Antibody variants against a bacterial citrate lyase acyl carrier protein

The target was the citrate lyase acyl carrier protein of bacteria: MNPSKMAVSGSLESSDVMVRVRPAEVLTLEIKSPVLEQYGEAIRETVAEVLADRGVTAAEIELIDRGALDCTIRARLQTALERSID

The starting antibody Fv, numbered sequentially along its heavy (H:) and light (L:) chains, was: VH: QVQLVQSGAEVKKPGASVKVSCKASGYTSTNYYINWVRQAPRQGLEWMGMIGPYNGDTRYAQKFKDRVTMTRDTSTSTVYMELSSLRSEDTAVYYCARPDIVNGILLPLHYWGQGTLVTVSS VL: DIVMTQTPLSLSVTPGQPASISCRSSESLLNGLGYNLLYWYLHKPGQPPQLLIYLASNRLSGVPDRFSGSGSGTDFTLKISRVEAEDVGVYYCMQMLKSPLTFGGGTKVEIK

In silico complex, binder last:
């Protein structure tokens, strides 16, 4: 289910991730992470899994990682998407 | 390396249907949406729609929504595009294409299949 | 639908000379993150399209530095500083701000 309003989850604190989602007609995604070279594939896979599981085909997503575990990234993205539904 | 392999060329009569396959390989598990784009002779590129290869969710361009059906087979990592009620103007090369995420940015239509020529003639 | 208008329709270029291709969109392509969702593809004979420039101005890895993209909002330009024989093909701009994804009409580049 695609976002119908803007929503945010998480924070910029150490070991957390801040996720912002907005309505859009096409999927766009930006991931900022200090470990993108080392763990970028795992981060991308986690993001892709959540988007597919929730049927997200169109959204504007910004993900600012401060060293979060994959489970934290999953939880924050899920929460932001839930909050983005009217 | 990511690879998208499409089914072979087809010749069809007006009014028939065609079903083109696109098999993905060369990467681990990922749920990138597969897009379909066509190009008629001496014409530009035209986006037709997309499908999620595991969840089966589809979005079609309005122009094609009444004639296109996209499906998938998760066991073979294959998606299909079926175009019905074919006309001569549907003669085109049909491509499947996949996005990728590079440097944290989504790049649309980054990996492309080799293309499938569909010729519609009486 | 966002209409993408490319000019010129074709270019015949002496090897080593510059080429410039214009793309204009019917709406601004700027998204909420401040990116222009504009992409340049090259379609060489006998090959599928290949991505050259993403987000209006970023060169994909492996693309020669003679290619550069610029522009913002509704007006975008692809420049080739010195056209080479391998650059022959049809260049397309594409927008990814709104569904359906739409391409410009293409600009054919030939060597004369």
């Amino acid at each position: 289910m695609n976002p119908s309003k803007m929503a945010v989850s998480g924070s910029l604190e150490s070991s957390d991730v801040m996720v912002r989602v907005r309505p859009a007609e096409v999927l766009t995604l930006e991931i900022k992470s200090p470990v993108l070279e080392q763990y970028g594939e795992a981060i991308r896979e986690t993001v892709a899994e959540v988007l597919a599981d929730r049927g997200v085909t169109a959204a504007e997503i910004e993900l600012i990682d401060r060293g979060a575990l994959d489970c934290t990234i999953r939880a924050r993205l899920q929460t932001a998407l839930e909050r983005s539904i009217d | 390396q990511v690879q998208l392999v499409q089914s072979g060329a087809e010749v069809k009569k007006p009014g028939a249907s065609v079903k083109v396959s696109c098999k993905a390989s060369g990467y681990t598990s990922t749920n990138y949406y597969i897009n379909w784009v066509r190009q008629a002779p001496r014409q530009g590129l035209e986006w037709m729609g997309m499908i999620g290869p595991y969840n089966g969710d589809t979005r079609y361009a309005q122009k094609f929504k009444d004639r296109v059906t996209m499906t998938r087979d998760t066991s073979t990592s294959t998606v299909y595009m079926e175009l019905s009620s074919l006309r001569s103007e549907d003669t085109a090369v049909y491509y499947c294409a996949r996005p990728d995420i590079v440097n944290g940015i989504l790049l649309p239509l980054h990996y492309w299949g080799q293309g499938t020529l569909v010729t519609v003639s009486s | 639908d966002i209409v993408m208008t490319q000019t010129p329709l074709s270019l015949s270029v002496t090897p080593g000379q510059p080429a410039s291709i214009s793309c204009r969109s019917s709406e601004s392509l700027l998204n909420g993150l401040g990116y222009n969702l504009l992409y340049w593809y090259l379609h060489k004979p006998g090959q599928p399209p290949q991505l050259l420039i993403y987000l209006a101005s970023n060169r994909l890895s492996g693309v020669p530095d003679r290619f550069s993209g610029s522009g913002s909002g509704t007006d975008f330009t692809l420049k080739i500083s010195r056209v080479e024989a391998e650059d022959v093909g049809v260049y397309y701009c594409m927008q990814m701000l709104k569904s359906p994804l739409t391409f410009g009409g293409g600009t054919k580049v030939e060597i004369k």

Every structure and every judgment of binding described here was computed, not measured.

The first mutant carried L:L97Y in CDR-L3 and ranked far lower than the starting design, which remained the template. The leucine had only grazed target residues E25 and V26, and the tyrosine mutant could not be placed reliably on the target. So little direct contact was at stake that the bulk of the ring may have been the difficulty.

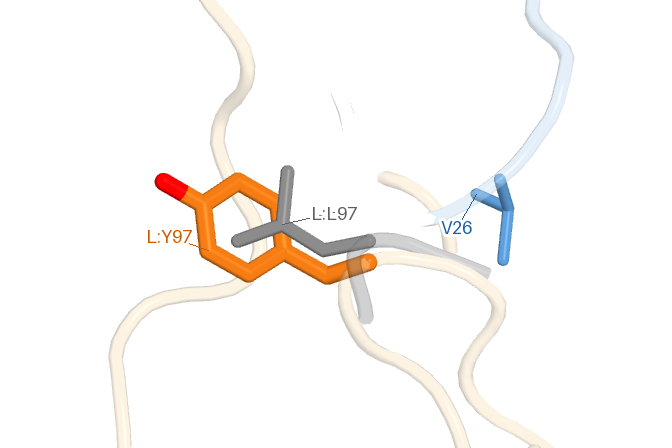
The L:L97Y swap is shown beside target V26, with the old side chain in gray, the new one in orange and the target in blue. Dashes in these pictures mark polar contacts in a single prediction; a bond that most other predictions lack is treated as absent in the text.

With H:L106E in CDR-H3, predicted affinity decreased sharply. The leucine had rested against target L27 while its backbone hydrogen-bonded to that of L29, in the same target strand. No dependable model emerged for the glutamate, but a carboxylate would probably have paid a high price for shedding water beside such nonpolar residues.

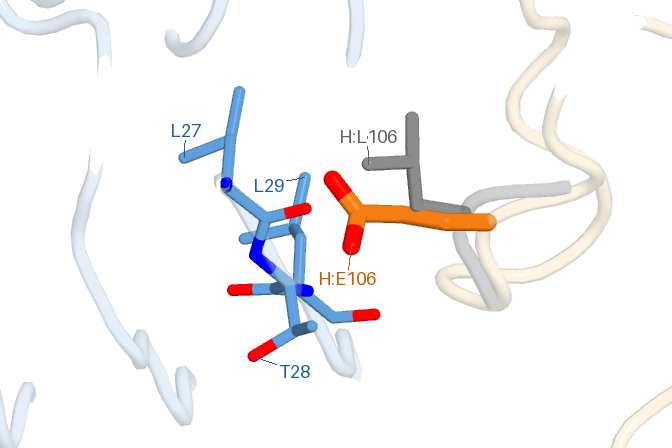
H:L106E is overlaid on the template's pose, with target L27, T28 and L29.

The CDR-L1 swap L:G32N ranked lower than the template. The glycine backbone had made hydrogen bonds with target R22 and E60, whereas the mutant's position on the target was uncertain. Glycine permits close approach and unusual backbone angles, and adding a side chain may have compromised either.

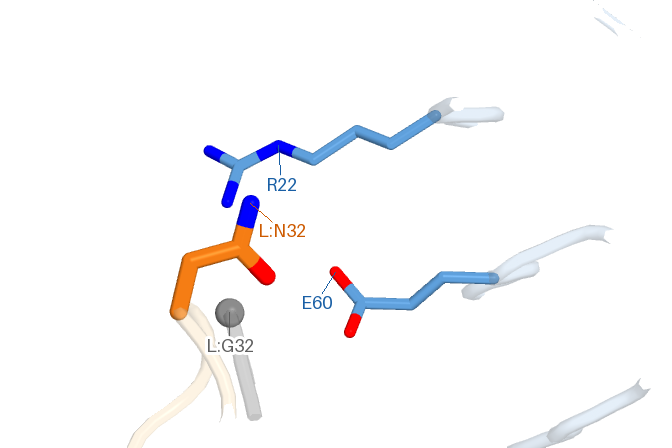
L:G32N is superimposed on the template's pose near target R22 and E60.

A large decrease in predicted affinity followed L:K98I in CDR-L3. The lysine had lain against E25 in a target loop, and the isoleucine mutant gave no trustworthy complex. Although the original contact was not a salt bridge, a flexible, positive side chain plausibly suited this acidic neighbor better than a branched hydrocarbon did.

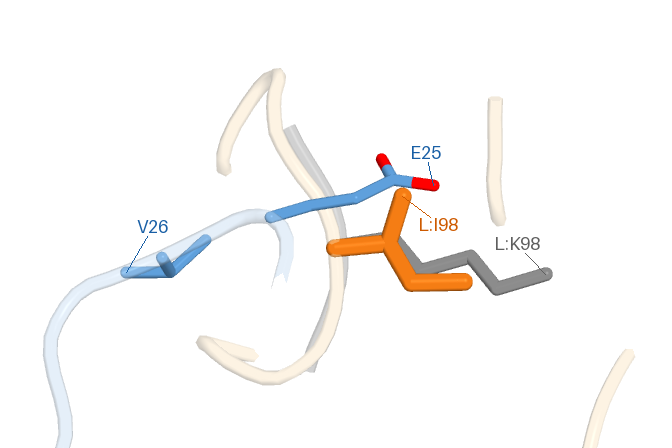
L:K98I is placed on the template's pose beside target E25 and V26.

In CDR-H2, H:Y54K increased predicted affinity greatly, and this mutant became the template. The tyrosine had made no consistent contact with the target. The lysine packed against A52 and D53 in a target helix and formed a salt bridge with D53. The gain probably came from pairing a long, positive side chain with an acidic surface that the ring had left unused.

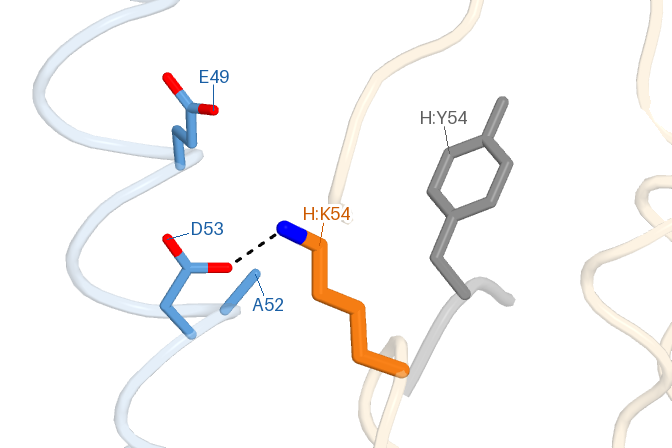
H:Y54K is shown with target E49, A52 and D53.

Made on that template, H:L106V ranked far lower. Here the leucine had packed against both L27 and L29 of the target, besides bonding to the L29 backbone; with valine, the binding arrangement was unresolved. Nonpolar character alone was apparently insufficient. Valine is shorter and branches closer to the backbone, so it may have failed to reach the surface that leucine covered.

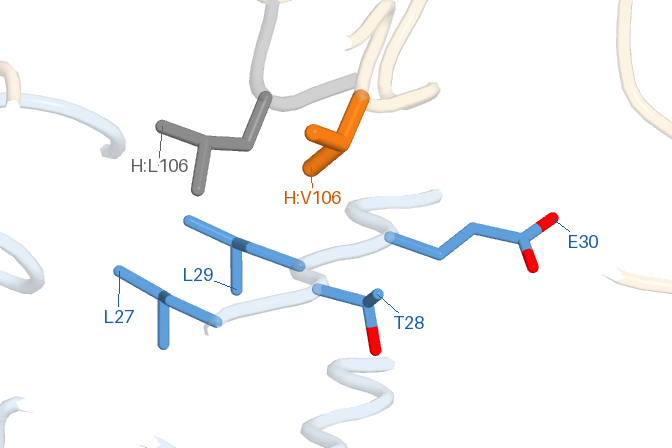
H:L106V appears alongside target L27, T28, L29 and E30.

Aspartate at the same position, H:L106D, decreased predicted affinity steeply. It preserved the backbone hydrogen bond and packing with target L29 and even formed a salt bridge with R44, but it lost the contact with L27. Elsewhere, L:N31 gained packing against target E60, while H:N31 parted from target A52 and L:L37 from target T28. Taken with the glutamate and valine results, this suggested that the site needed leucine's shape and hydrophobicity, for which a new charge pair was a poor exchange.

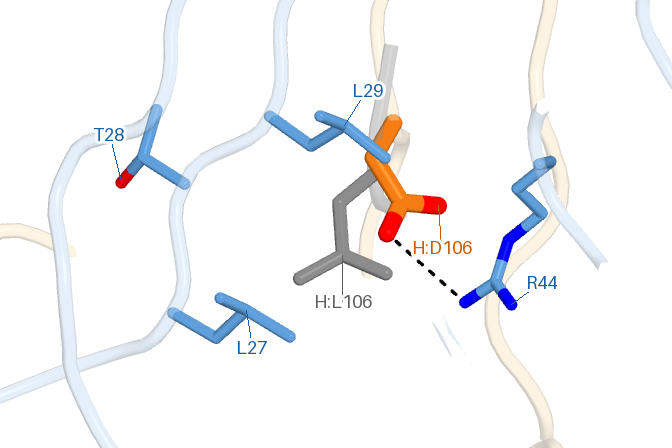
H:L106D is shown among target L27, T28, L29 and R44.

The mutant bearing H:R59Y in CDR-H2 ranked much lower than the template. Both side chains packed against target T57, but only arginine also hydrogen-bonded to the backbone of target E25. Arginine carries its donor groups at the end of a long, flexible chain, and the rigid tyrosine presumably could not present its hydroxyl in the same place.

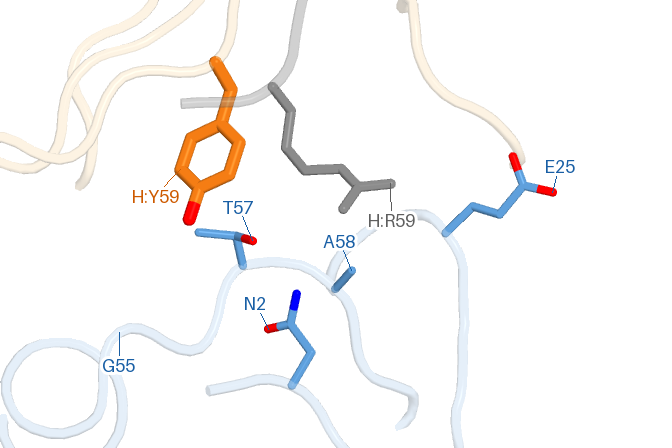
H:R59Y is drawn with target N2, E25, G55, T57 and A58.

Predicted affinity increased with the nearby swap H:D57N, which joined H:Y54K in the template. The aspartate had only brushed target G55 and T57, whereas the asparagine made a hydrogen bond to the G55 backbone. The two side chains are nearly equal in size, but an amide can donate a hydrogen bond to a carbonyl and a carboxylate cannot. That difference was the likely explanation, perhaps helped by the removal of negative charge near an acidic target surface.

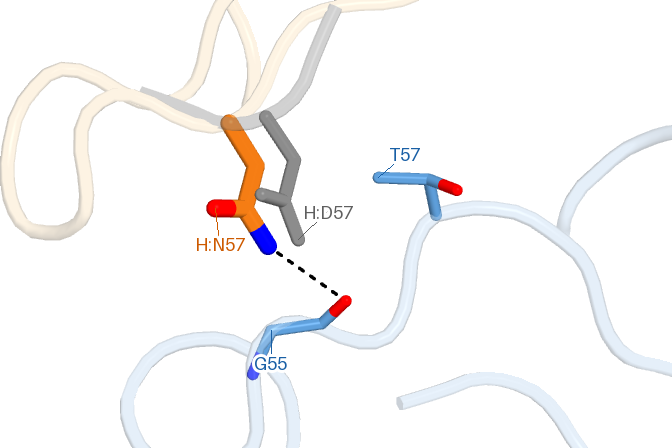
H:D57N is shown next to target G55 and T57.

Adding a side chain in the same loop through H:G52L lowered the ranking. The glycine had no persistent target contact, and the leucine reached target A52. H:Y32 also gained packing against target E45, and the L:L33 backbone a hydrogen bond to target E60. However, H:N55 and H:N57 lost their bonds to the target backbone at A52 and G55, respectively, and H:K54 lost the salt bridge it made with target E49 in this template. The added bulk seemed to have displaced polar contacts worth more than the new ones.

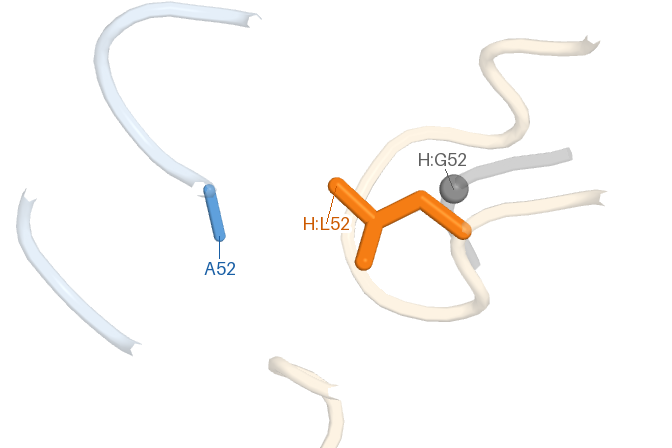
H:G52L is pictured with target A52.

In CDR-H1, H:N31M brought a large decrease in predicted affinity. The asparagine had hydrogen-bonded to target E45 and lain along the helix at A48, E49 and A52. Methionine retained only the packing against A48 and E49. The effect spread to H:Y33, which lost both its packing against target V56 and its bond to that residue's backbone, and to H:K54, which lost its salt bridge with target E49. A longer side chain without a hydrogen-bond donor may have altered how the heavy chain sat on the helix.

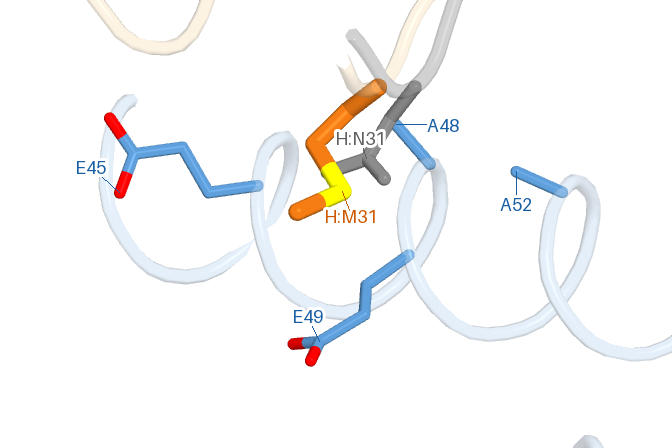
H:N31M is shown against target E45, A48, E49 and A52.

The CDR-H2 mutant H:N55P ranked lower. The asparagine's hydrogen bond to the backbone of target A52 disappeared, and proline made no lasting contact in its place. H:P53 and H:K54 gained packing against target A52 and D53, respectively, but the H:K54 salt bridge to E49, the H:N57 bond to G55 and the packing of H:Y32 against A48 were all lost. Proline lacks a donor and restricts the backbone, so it probably reshaped the loop as well as removing a bond.

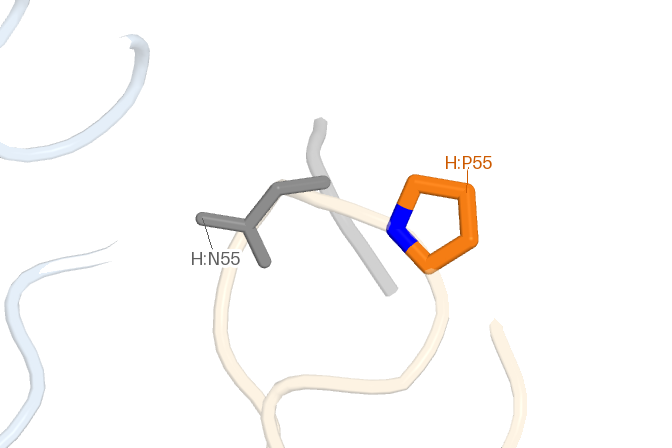
H:N55P is shown with the earlier binder overlaid on the new pose and no target residue near enough to draw.

Predicted affinity was essentially unchanged by L:L97V, and the template kept its leucine. Like leucine, valine made only glancing contact with target E25 and V26. Set beside the tyrosine result, this suggested a position that accepted a modest aliphatic side chain but had little room for an aromatic ring.

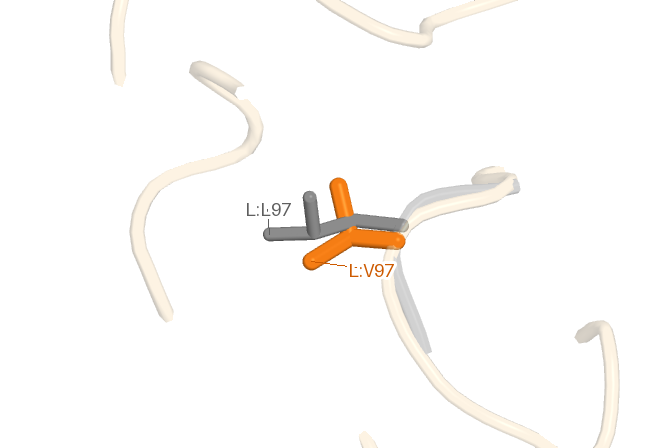
L:L97V is shown with no target residue close enough to be included.

With H:N31V, the design ranked lower than the template. Valine maintained the packing against target A48, E49 and A52 but could not hydrogen-bond to E45. Also lost were the packing of H:Y33 against target V56, the H:K54 salt bridge to E49 and the H:N57 bond to G55. Both nonpolar replacements thus pointed to a preference for a small polar residue, and valine may have cost less than methionine because it was closer to asparagine in size.

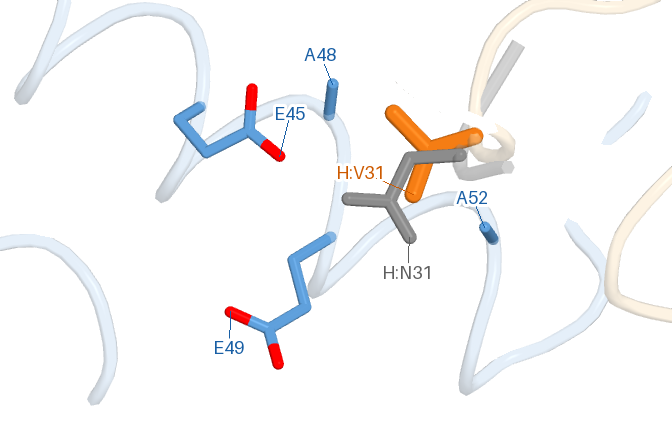
H:N31V appears with target E45, A48, E49 and A52.

The CDR-L3 swap L:M96S increased predicted affinity and was taken into the template. Methionine had packed against target V26, while serine merely skirted V26 and T28. These contacts did not explain the improvement.

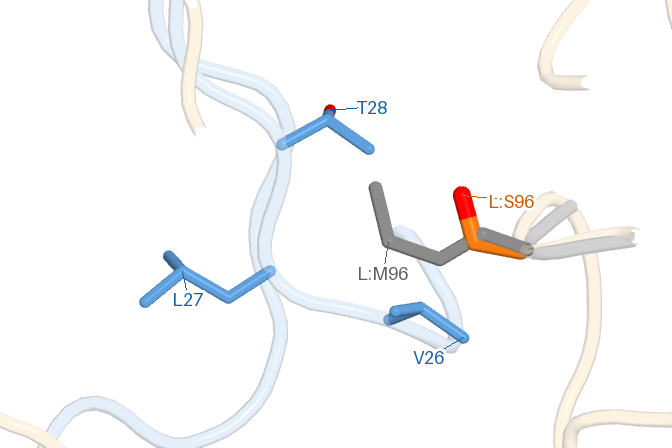
L:M96S is shown near target V26, L27 and T28.

The best design overall combined H:Y54K, H:D57N and L:M96S. It ranked far higher than the start, and its interface was predicted with confidence.

Its sequence was: VH: QVQLVQSGAEVKKPGASVKVSCKASGYTSTNYYINWVRQAPRQGLEWMGMIGPKNGNTRYAQKFKDRVTMTRDTSTSTVYMELSSLRSEDTAVYYCARPDIVNGILLPLHYWGQGTLVTVSS VL: DIVMTQTPLSLSVTPGQPASISCRSSESLLNGLGYNLLYWYLHKPGQPPQLLIYLASNRLSGVPDRFSGSGSGTDFTLKISRVEAEDVGVYYCMQSLKSPLTFGGGTKVEIK

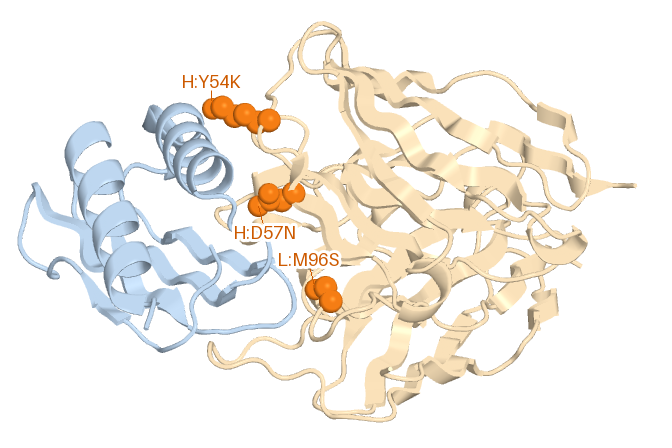
The whole final complex is shown with the target in pale blue, the binder in pale orange and the side chains that differ from the start as orange spheres.

Along the target strand from L27 to I31, the predictions favored backbone pairing supported by well-fitted nonpolar side chains. In the final model, H:G104 and H:L106 bonded to the target backbone, with H:I101 and H:I105 packing alongside. Leucine at H:106 was strongly preferred to a shorter or acidic residue, even one that gained a salt bridge.

At the acidic target helix and the loop after it, the predictions favored a positive side chain at H:54 and compact amides at H:31, H:55 and H:57, the latter two bonding to the target backbone. Arginine was preferred to tyrosine at H:59. The hydrogen bonds of H:N31 and H:R59 were absent from the final model, so those residue preferences were firmer than their explanations.

On the light chain, the predictions favored glycine at L:32 beside target E60, lysine at L:98 beside target E25, serine over methionine at L:96, and leucine or valine at L:97. The changes to avoid were added bulk at H:52, L:32 or L:97, proline at H:55, and nonpolar replacements for H:N31 or L:K98, both of which faced target glutamates.